# Fitting a nanobody to a helical face of DegU

A protein surface that mixes greasy side chains with charged and polar ones poses a double problem. A binder must cover the nonpolar patches while offering partners to the polar groups it takes out of water. The helical face of DegU, a transcriptional regulatory protein from Firmicutes bacterium ADurb.BinA052, is such a surface, and the binder here is a nanobody of 113 residues.

Target sequence: MSRTRVIIADDRREVRSGLRAVLEEEQARFVIIEAADLRQLMSQLQHLCVDLVLLDWELGPISGRDILAMLKGVCPSTRVVALSARPEARSSALASGATAFVLKADCVEAVLTAVRSAMGSRGDDQWKEGMR

Starting nanobody: QVQLVESGGGLVQPGRSLRLSCAASGYTISNNGLAWYRQAPGKQRELVASILPNGRTYYADSVKGRFTISRDNGKNTVYLQMNSLKPEDTAVYYCNVDYGKYWGQGTQVTVSS

Predicted structure:
């Protein structure tokens, strides 16, 4: 049973801690890596392409669109869930190739639903059992 | 002090090639992300190509197959080989180092029939 590698990319420690706690409720299904800025994110991806990135759409200093384009260019199989405090970012994030979008104000279950949805198309592994 | 100096721009006819260079001083490019952006008059600056330290690359769809980003760590220089140039490639091209942190002054590329 292989675990899903996830990077949580957000410049705020409290956000990363909250997202980590949410993912850890899935009983060690995830190997969680944190990135506090774009340099850390890209350094991790150079080491190993992960399965999933939870990307703060406003991570900066370049646009979320350009971050996602760069990420998909170097790790094309990596899925991205975009997170933002701004509802108007949804269309831009999805059009740029994010697999899902979550408002940061949404509840814990919205985050988990987006993560499960993003991973459900990887193949016929145990993810389909955990979608509930 | 970090300086980025682009060169190699100019006026060319459609279908021709140009090679842009960006020489860095005060900064070692080998361990960082490198990119070329371009900005046409009245438009937003757009990412054209990027290369990571491990050699992985990204290209905008509009240039894929025609442009190649590369680097020479020994010369501390990043390149953009631009083939089959089109009028829509006309722009000021900017070298970018360290994921948006350092920018060159730009070099003009004009593709005109």

Every structure is computed, and every verdict on binding comes from assessing those modelled interfaces, with nothing measured. Numbering runs sequentially along each chain and follows no antibody scheme.

In the starting model, the nanobody's CDR2 loop lies against target Met42, Gln46, Ala69, Met70 and Val74. In CDR3, Asp98 pairs with target Arg39, and Tyr99 rests on target Leu38, Arg39, Met42 and Met70. Each candidate carries substitutions in the nanobody and is compared with the parent sequence, the best design up to that point.

## Tyr58 to Trp, Asp98 to Phe

What happens with Trp at 58 in CDR2 and Phe at 98 in CDR3?

Result: Predicted affinity is much lower, and no reliable complex emerges. In the parent, Tyr58 touches target Ala69 and Asp98 forms a salt bridge with target Arg39. Phe cannot supply that charge, a plausible cause, although the bulkier Trp may contribute.

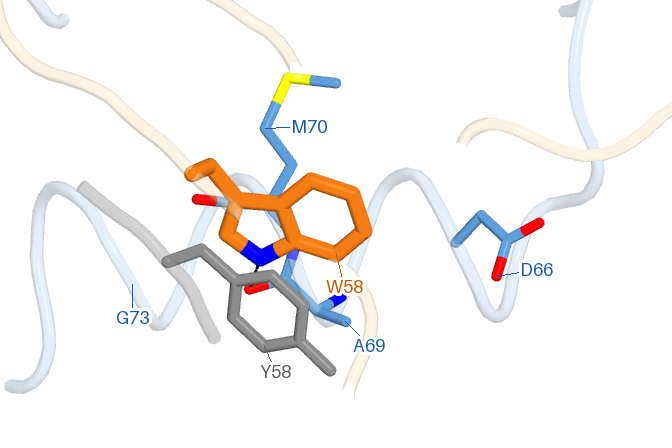
Tyr58 to Trp near target Asp66, Ala69, Met70 and Gly73, with the old side chain gray, the new one orange and target residues blue. The close-ups each come from a single predicted structure, whose polar contacts are dashed; the text goes by what most predictions agree on, which may be fewer bonds.

## Ser50 to Thr, Asn54 to Tyr

How does CDR2 respond to Thr at 50 and Tyr at 54?

Result: Predicted affinity is essentially unchanged, so the parent stays. Thr50 meets target Met70 as Ser did. Asn54 only grazes target Gln46, whereas Tyr54 makes a backbone hydrogen bond to it and lies against both it and target His47. Added contact need not bring a gain.

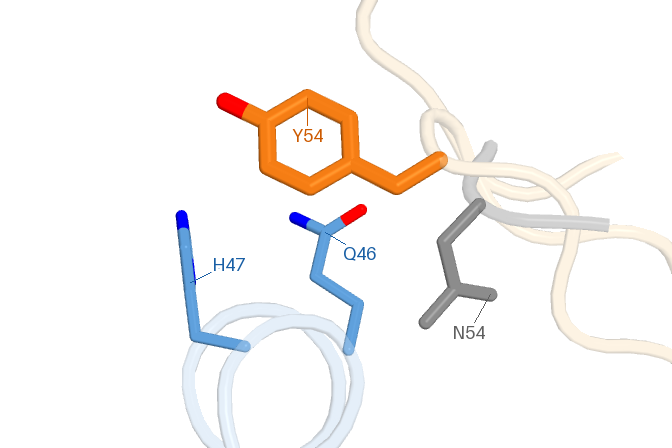
Asn54 to Tyr beside target Gln46 and His47.

## Tyr27 to Arg, Tyr99 to Trp

What follows from Arg at 27 in CDR1 and Trp at 99 in CDR3?

Result: The candidate is level with its parent in predicted affinity and is set aside. Trp99 still covers target Leu38, Arg39 and Met42, but gives up Tyr's contact with Met70 and hydrogen bond to Gln46. Arg27 puts a like charge near target Arg39, which Tyr27 only brushes. The contacts do not explain why these apparent costs are tolerated.

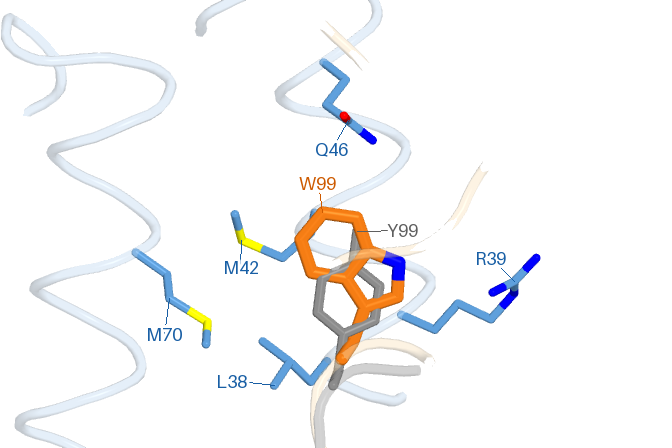
Tyr99 to Trp among target Leu38, Arg39, Met42, Gln46 and Met70.

## Asn54 to Ser, Asp98 to Ser

What does serine do at both 54 and 98?

Result: Predicted affinity is far lower, with no dependable binding arrangement. Asn54 has little contact to lose, so suspicion falls on removing Asp98, the acidic partner of target Arg39. Neither substitution is tested alone.

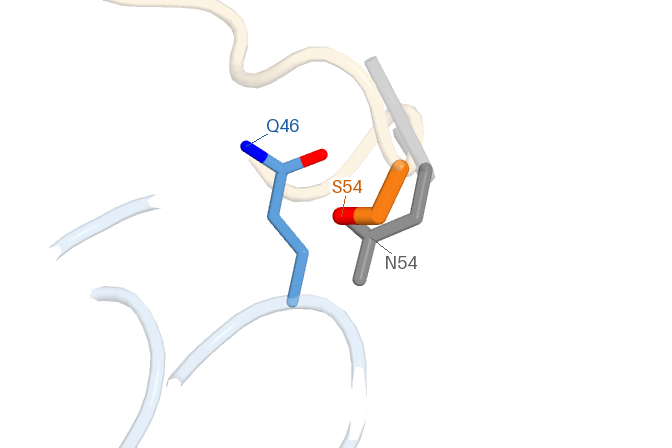
Asn54 to Ser near target Gln46, with the variant laid onto the parent's pose.

## Asn54 to Asp

Does it matter whether CDR2 carries an amide or an acid at 54?

Result: Predicted affinity is higher, and this becomes the parent sequence. Asp54 settles against target Gln46 and makes a backbone hydrogen bond to it. Tyr54 makes similar contacts without a gain, so the small size or negative charge of Asp may also count.

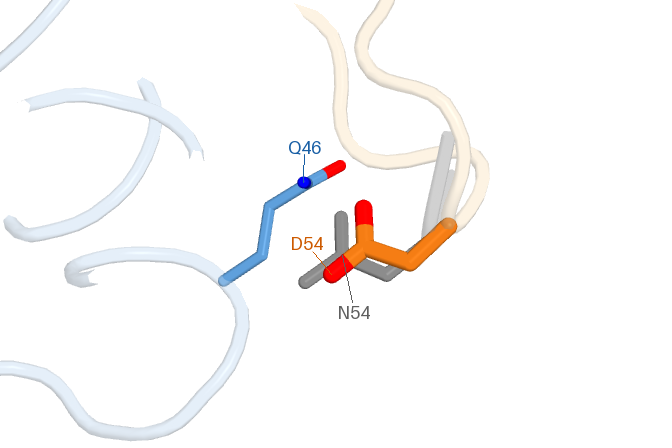
Asn54 to Asp beside target Gln46.

## Ser50 to Thr, Arg56 to Tyr, Tyr99 to Ile

How do Thr50 and Tyr56 in CDR2 fare alongside Ile99 in CDR3?

Result: Much lower predicted affinity follows, and the model cannot place the nanobody with confidence. The parent's Arg56 hydrogen-bonds to the backbone of target Gln46 and Val74, while Tyr99 covers target Leu38, Arg39 and Met42. Either loss could be responsible; Thr50 is less suspect, having been tolerated before.

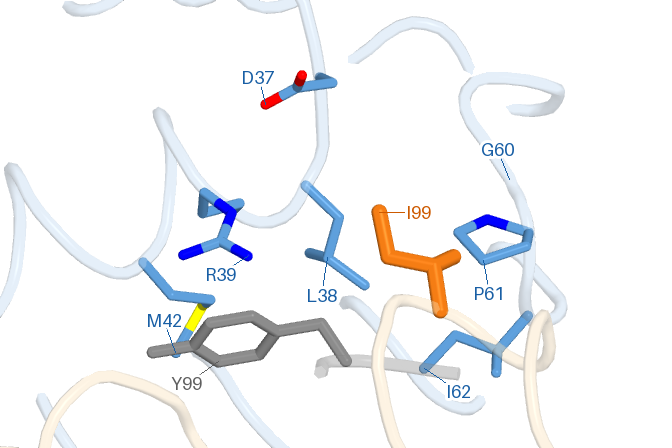
Tyr99 to Ile near target Leu38, Arg39, Met42 and Ile62, with the variant laid onto the parent's pose.

## Tyr99 to Gln

What is the effect of Gln at 99 in CDR3?

Result: This single substitution leaves predicted affinity far lower and the complex uncertain. Gln is flexible and polar, with no flat face to lay across target Leu38, Arg39 and Met42. Since Trp is tolerated and the Ile candidate also loses heavily, the position appears to need an aromatic ring.

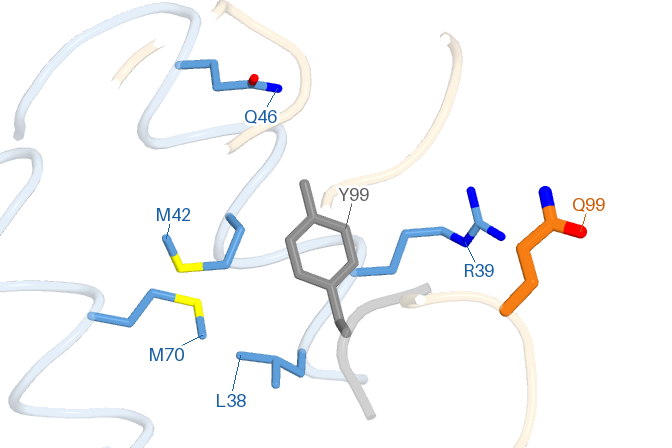
Tyr99 to Gln near target Leu38, Arg39 and Met42, with the variant laid onto the parent's pose.

## Tyr58 to Ile, Asp98 to Gly

What comes of pairing Ile at 58 with Gly at 98?

Result: Predicted affinity is lower, and the parent stays. Ile58 trades Tyr's contact with target Ala69 for Met70 and Gly73. Gly98 makes no lasting contact, so the salt bridge to target Arg39 disappears. Also gone are hydrogen bonds from Asn32 to target Arg39 and from framework Tyr37 to target Asp66, along with Leu52's contact with target Val74.

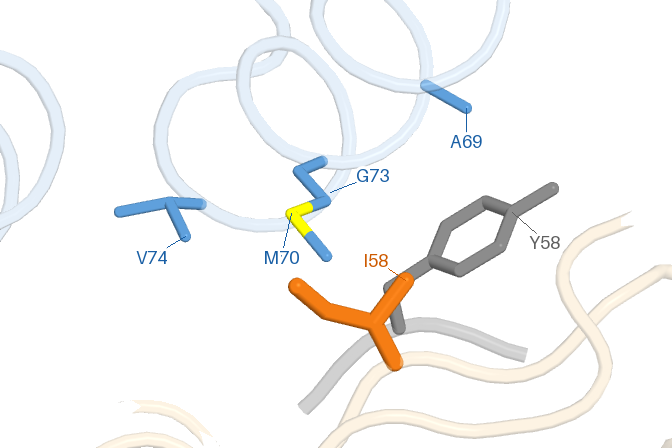
Tyr58 to Ile near target Ala69, Met70, Gly73 and Val74.

## Asn32 to Asp, Tyr58 to Ile

What comes of pairing Ile at 58 with Asp at 32 in CDR1?

Result: The pair gives higher predicted affinity, and both substitutions carry forward. Asp32 turns a hydrogen bond with target Arg39 into a salt bridge. Ile58 again meets target Met70 and Gly73, and Tyr37 again loses its bond to target Asp66. With those features shared by the previous candidate, the charge around Arg39 probably explains the difference.

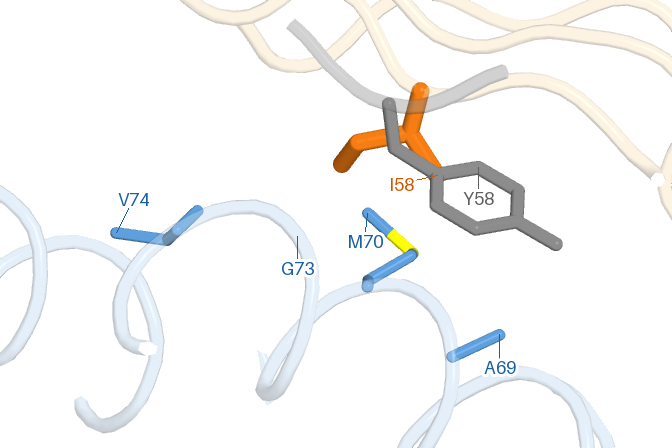
Tyr58 to Ile near target Ala69, Met70, Gly73 and Val74.

## Ser30 to Ala

What does removing the hydroxyl at 30 in CDR1 do?

Result: Predicted affinity holds steady, and Ser stays. Neither side chain maintains contact with the target.

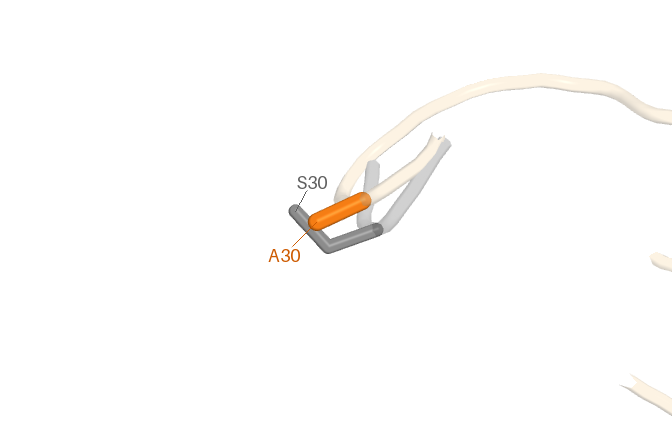
Ser30 to Ala, with no target residue close enough to draw.

## Leu52 to Val, Asp98 to Gly, Lys101 to Glu

How does Val52 in CDR2 combine with Gly98 and Glu101 in CDR3?

Result: Predicted affinity is higher, and all three enter the parent sequence. Gly98 surrenders the salt bridge to target Arg39, but Glu101 forms one, whereas Lys101 merely skims target Pro61. Val52 keeps contact with target Gln46 and exchanges Met42 for Val74, and Tyr37 regains its bond to target Asp66. Credit cannot be divided, but Asp98 seems dispensable when other acids attend Arg39.

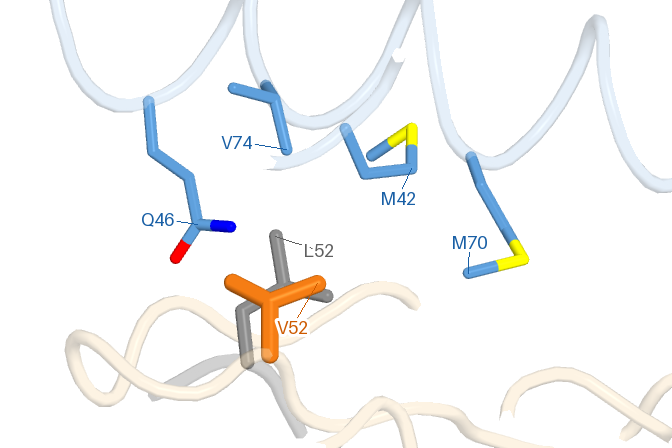
Leu52 to Val near target Met42, Gln46, Met70 and Val74.

## Tyr27 to Asp, Ser50 to Leu, Arg56 to Tyr

What happens when Asp27 in CDR1 joins Leu50 and Tyr56 in CDR2?

Result: Predicted affinity is much lower, and no convincing complex forms. In the parent, Tyr27 hydrogen-bonds to target Arg39, Ser50 just reaches target Met70, and Arg56 bonds to the backbone of target Gln46 and Val74. Tyr56 features in another large loss, making it a suspect, though it is never isolated.

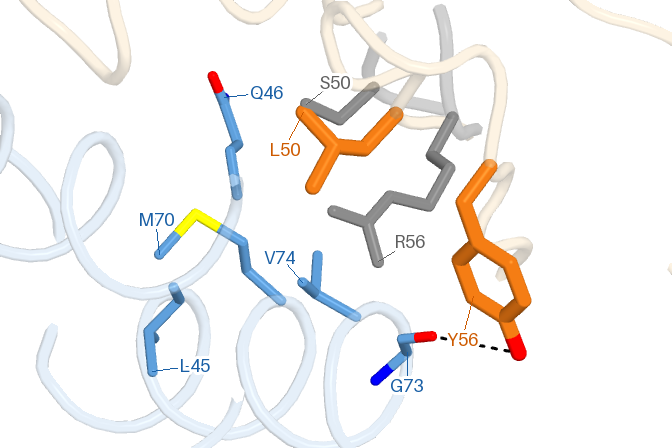
Arg56 to Tyr and Ser50 to Leu near target Leu45, Gln46, Met70, Gly73 and Val74.

## Ser30 to Ala

How does Ala at 30 behave in the present parent?

Result: Once more, predicted affinity hardly moves and Ser stays. The position still has no stable contact with DegU.

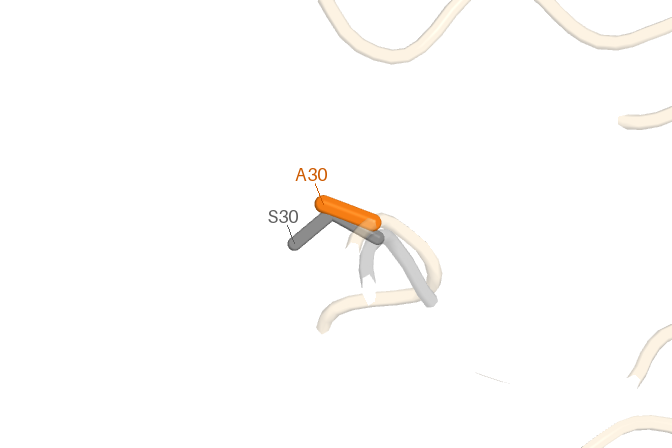
Ser30 to Ala, with no target residue near enough to show.

## Asp32 to Glu

What does lengthening the acid at 32 by one carbon do?

Result: Predicted affinity is lower, so Asp stays. The salt bridge to target Arg39 survives, but Tyr37 loses its hydrogen bond to target Asp66. The longer side chain may hold the nanobody at a less suitable angle; the contacts alone do not settle it.

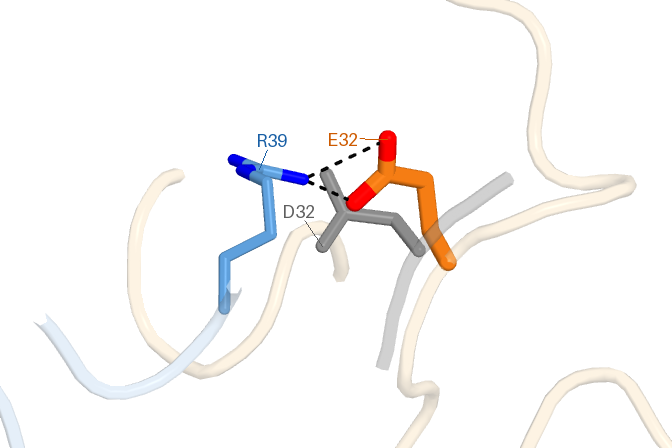
Asp32 to Glu beside target Arg39.

## Arg56 to Gly, Gly98 to Asn

How does the design respond to Gly at 56 and Asn at 98?

Result: The candidate has far lower predicted affinity. Gly56 cannot make Arg's hydrogen bonds to the backbone of target Gln46 and Val74, while Asn98, like Gly, scarcely meets target Arg39. Tyr27 and Asp32 lose their bonds to Arg39, and Pro53 replaces Val52 against target Gln46. Such scattered changes suggest that Arg56 helps position the whole nanobody, although Asn98 may contribute.

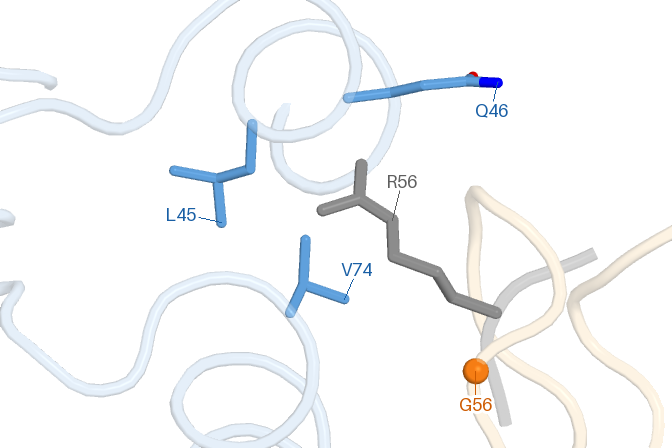
Arg56 to Gly near target Leu45, Gln46 and Val74.

## Gly33 to Ala, Ser50 to Leu

What follows from Ala at 33 in CDR1 and Leu at 50 in CDR2?

Result: Higher predicted affinity makes this the parent sequence. Leu50 rests on target Met70, a nonpolar match that Ser hardly reaches. Ala33, like Gly, has no sustained target contact but may stiffen its loop. In the framework, Tyr37 gains contact with target Ile62, and Arg45 and Leu47 make backbone hydrogen bonds to target Arg65 and Asp66 respectively. The hydrogen bonds of Tyr27 and Tyr37 are lost.

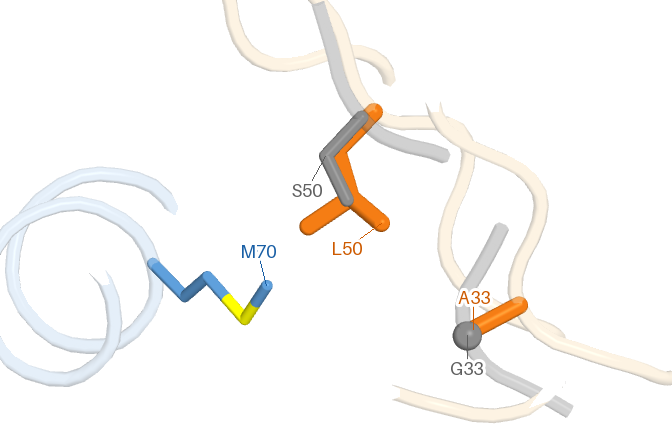
Ser50 to Leu and Gly33 to Ala, with target Met70.

## Leu50 to Thr, Ile58 to Glu

How does CDR2 fare with Thr at 50 and Glu at 58?

Result: Predicted affinity is much lower, with no trustworthy placement. The parent's Leu50 and Ile58 lie on target Met70 and Gly73 respectively. Thr50 is tolerated in an earlier candidate, so a charge against this nonpolar stretch of helix is the likelier cause.

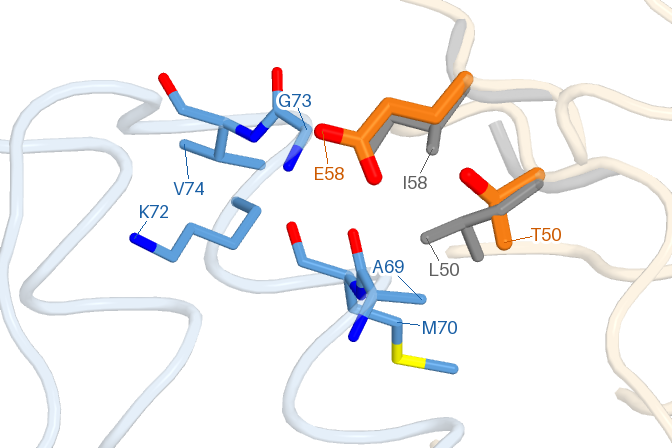
Ile58 to Glu and Leu50 to Thr near target Ala69, Met70, Lys72, Gly73 and Val74, with the variant laid onto the parent's pose.

## Leu50 to Ser, Glu101 to Lys

What happens when 50 and 101 return to their starting residues?

Result: Predicted affinity is about the same, and the parent stays. Ser50 only grazes target Met70, and Lys101 forfeits the salt bridge to target Arg39. Neither contact appears essential here, perhaps because Asp32 remains. A visible contact therefore does not prove which substitution earns a gain.

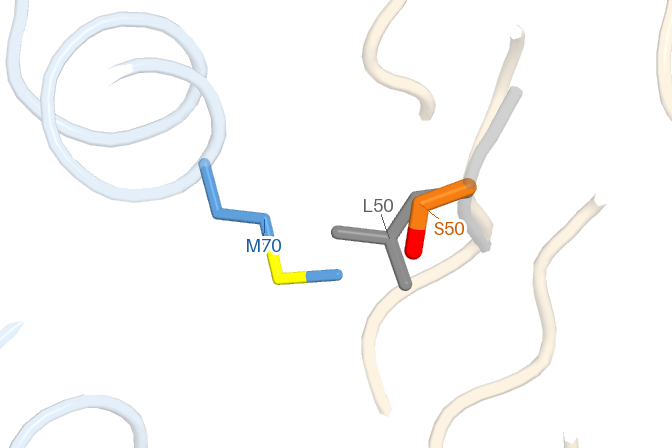
Leu50 to Ser beside target Met70.

## What this face of DegU asks of a binder

The best design is the candidate that adds Ala33 and Leu50 to Asp32, Val52, Asp54, Ile58, Gly98 and Glu101. Its predicted affinity is far higher than that of the starting nanobody, and its interface is modelled with confidence.

Final nanobody: QVQLVESGGGLVQPGRSLRLSCAASGYTISNDALAWYRQAPGKQRELVALIVPDGRTIYADSVKGRFTISRDNGKNTVYLQMNSLKPEDTAVYYCNVGYGEYWGQGTQVTVSS

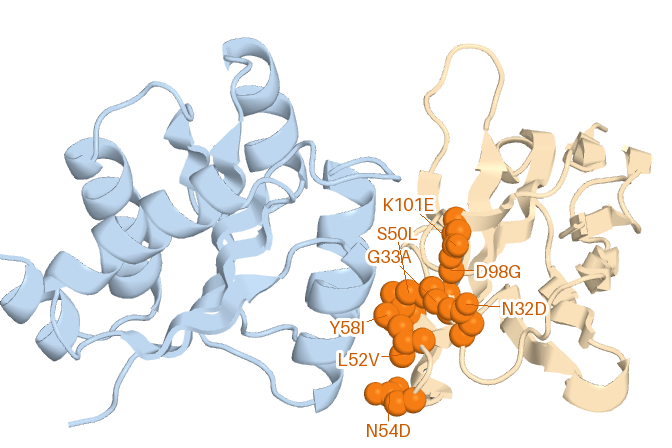
The whole final complex, with the target pale blue, the binder pale orange and side chains that differ from the start as orange spheres.

The predictions favor an aromatic ring at binder position 99, covering target Leu38, Arg39, Met42 and Met70. They favor at least one acid beside target Arg39, with Asp preferred to Glu at 32 and Glu101 as an optional second partner. In CDR2 they favor Asp54 against target Gln46, Arg56 reaching the backbone of target Val74, and an uncharged residue such as Ile58 over target Gly73. Leu50 and Val52 fit without being shown to be necessary, while framework Tyr37, Arg45, Leu47 and Trp103 extend the interface over target Ile62, Arg65 and Asp66.

The clearest things to avoid are a small polar replacement for the ring at 99 and leaving target Arg39 without an acidic partner. Replacing Arg56 or placing an acid at 58 also accompanies large predicted losses, though only in combination with other substitutions.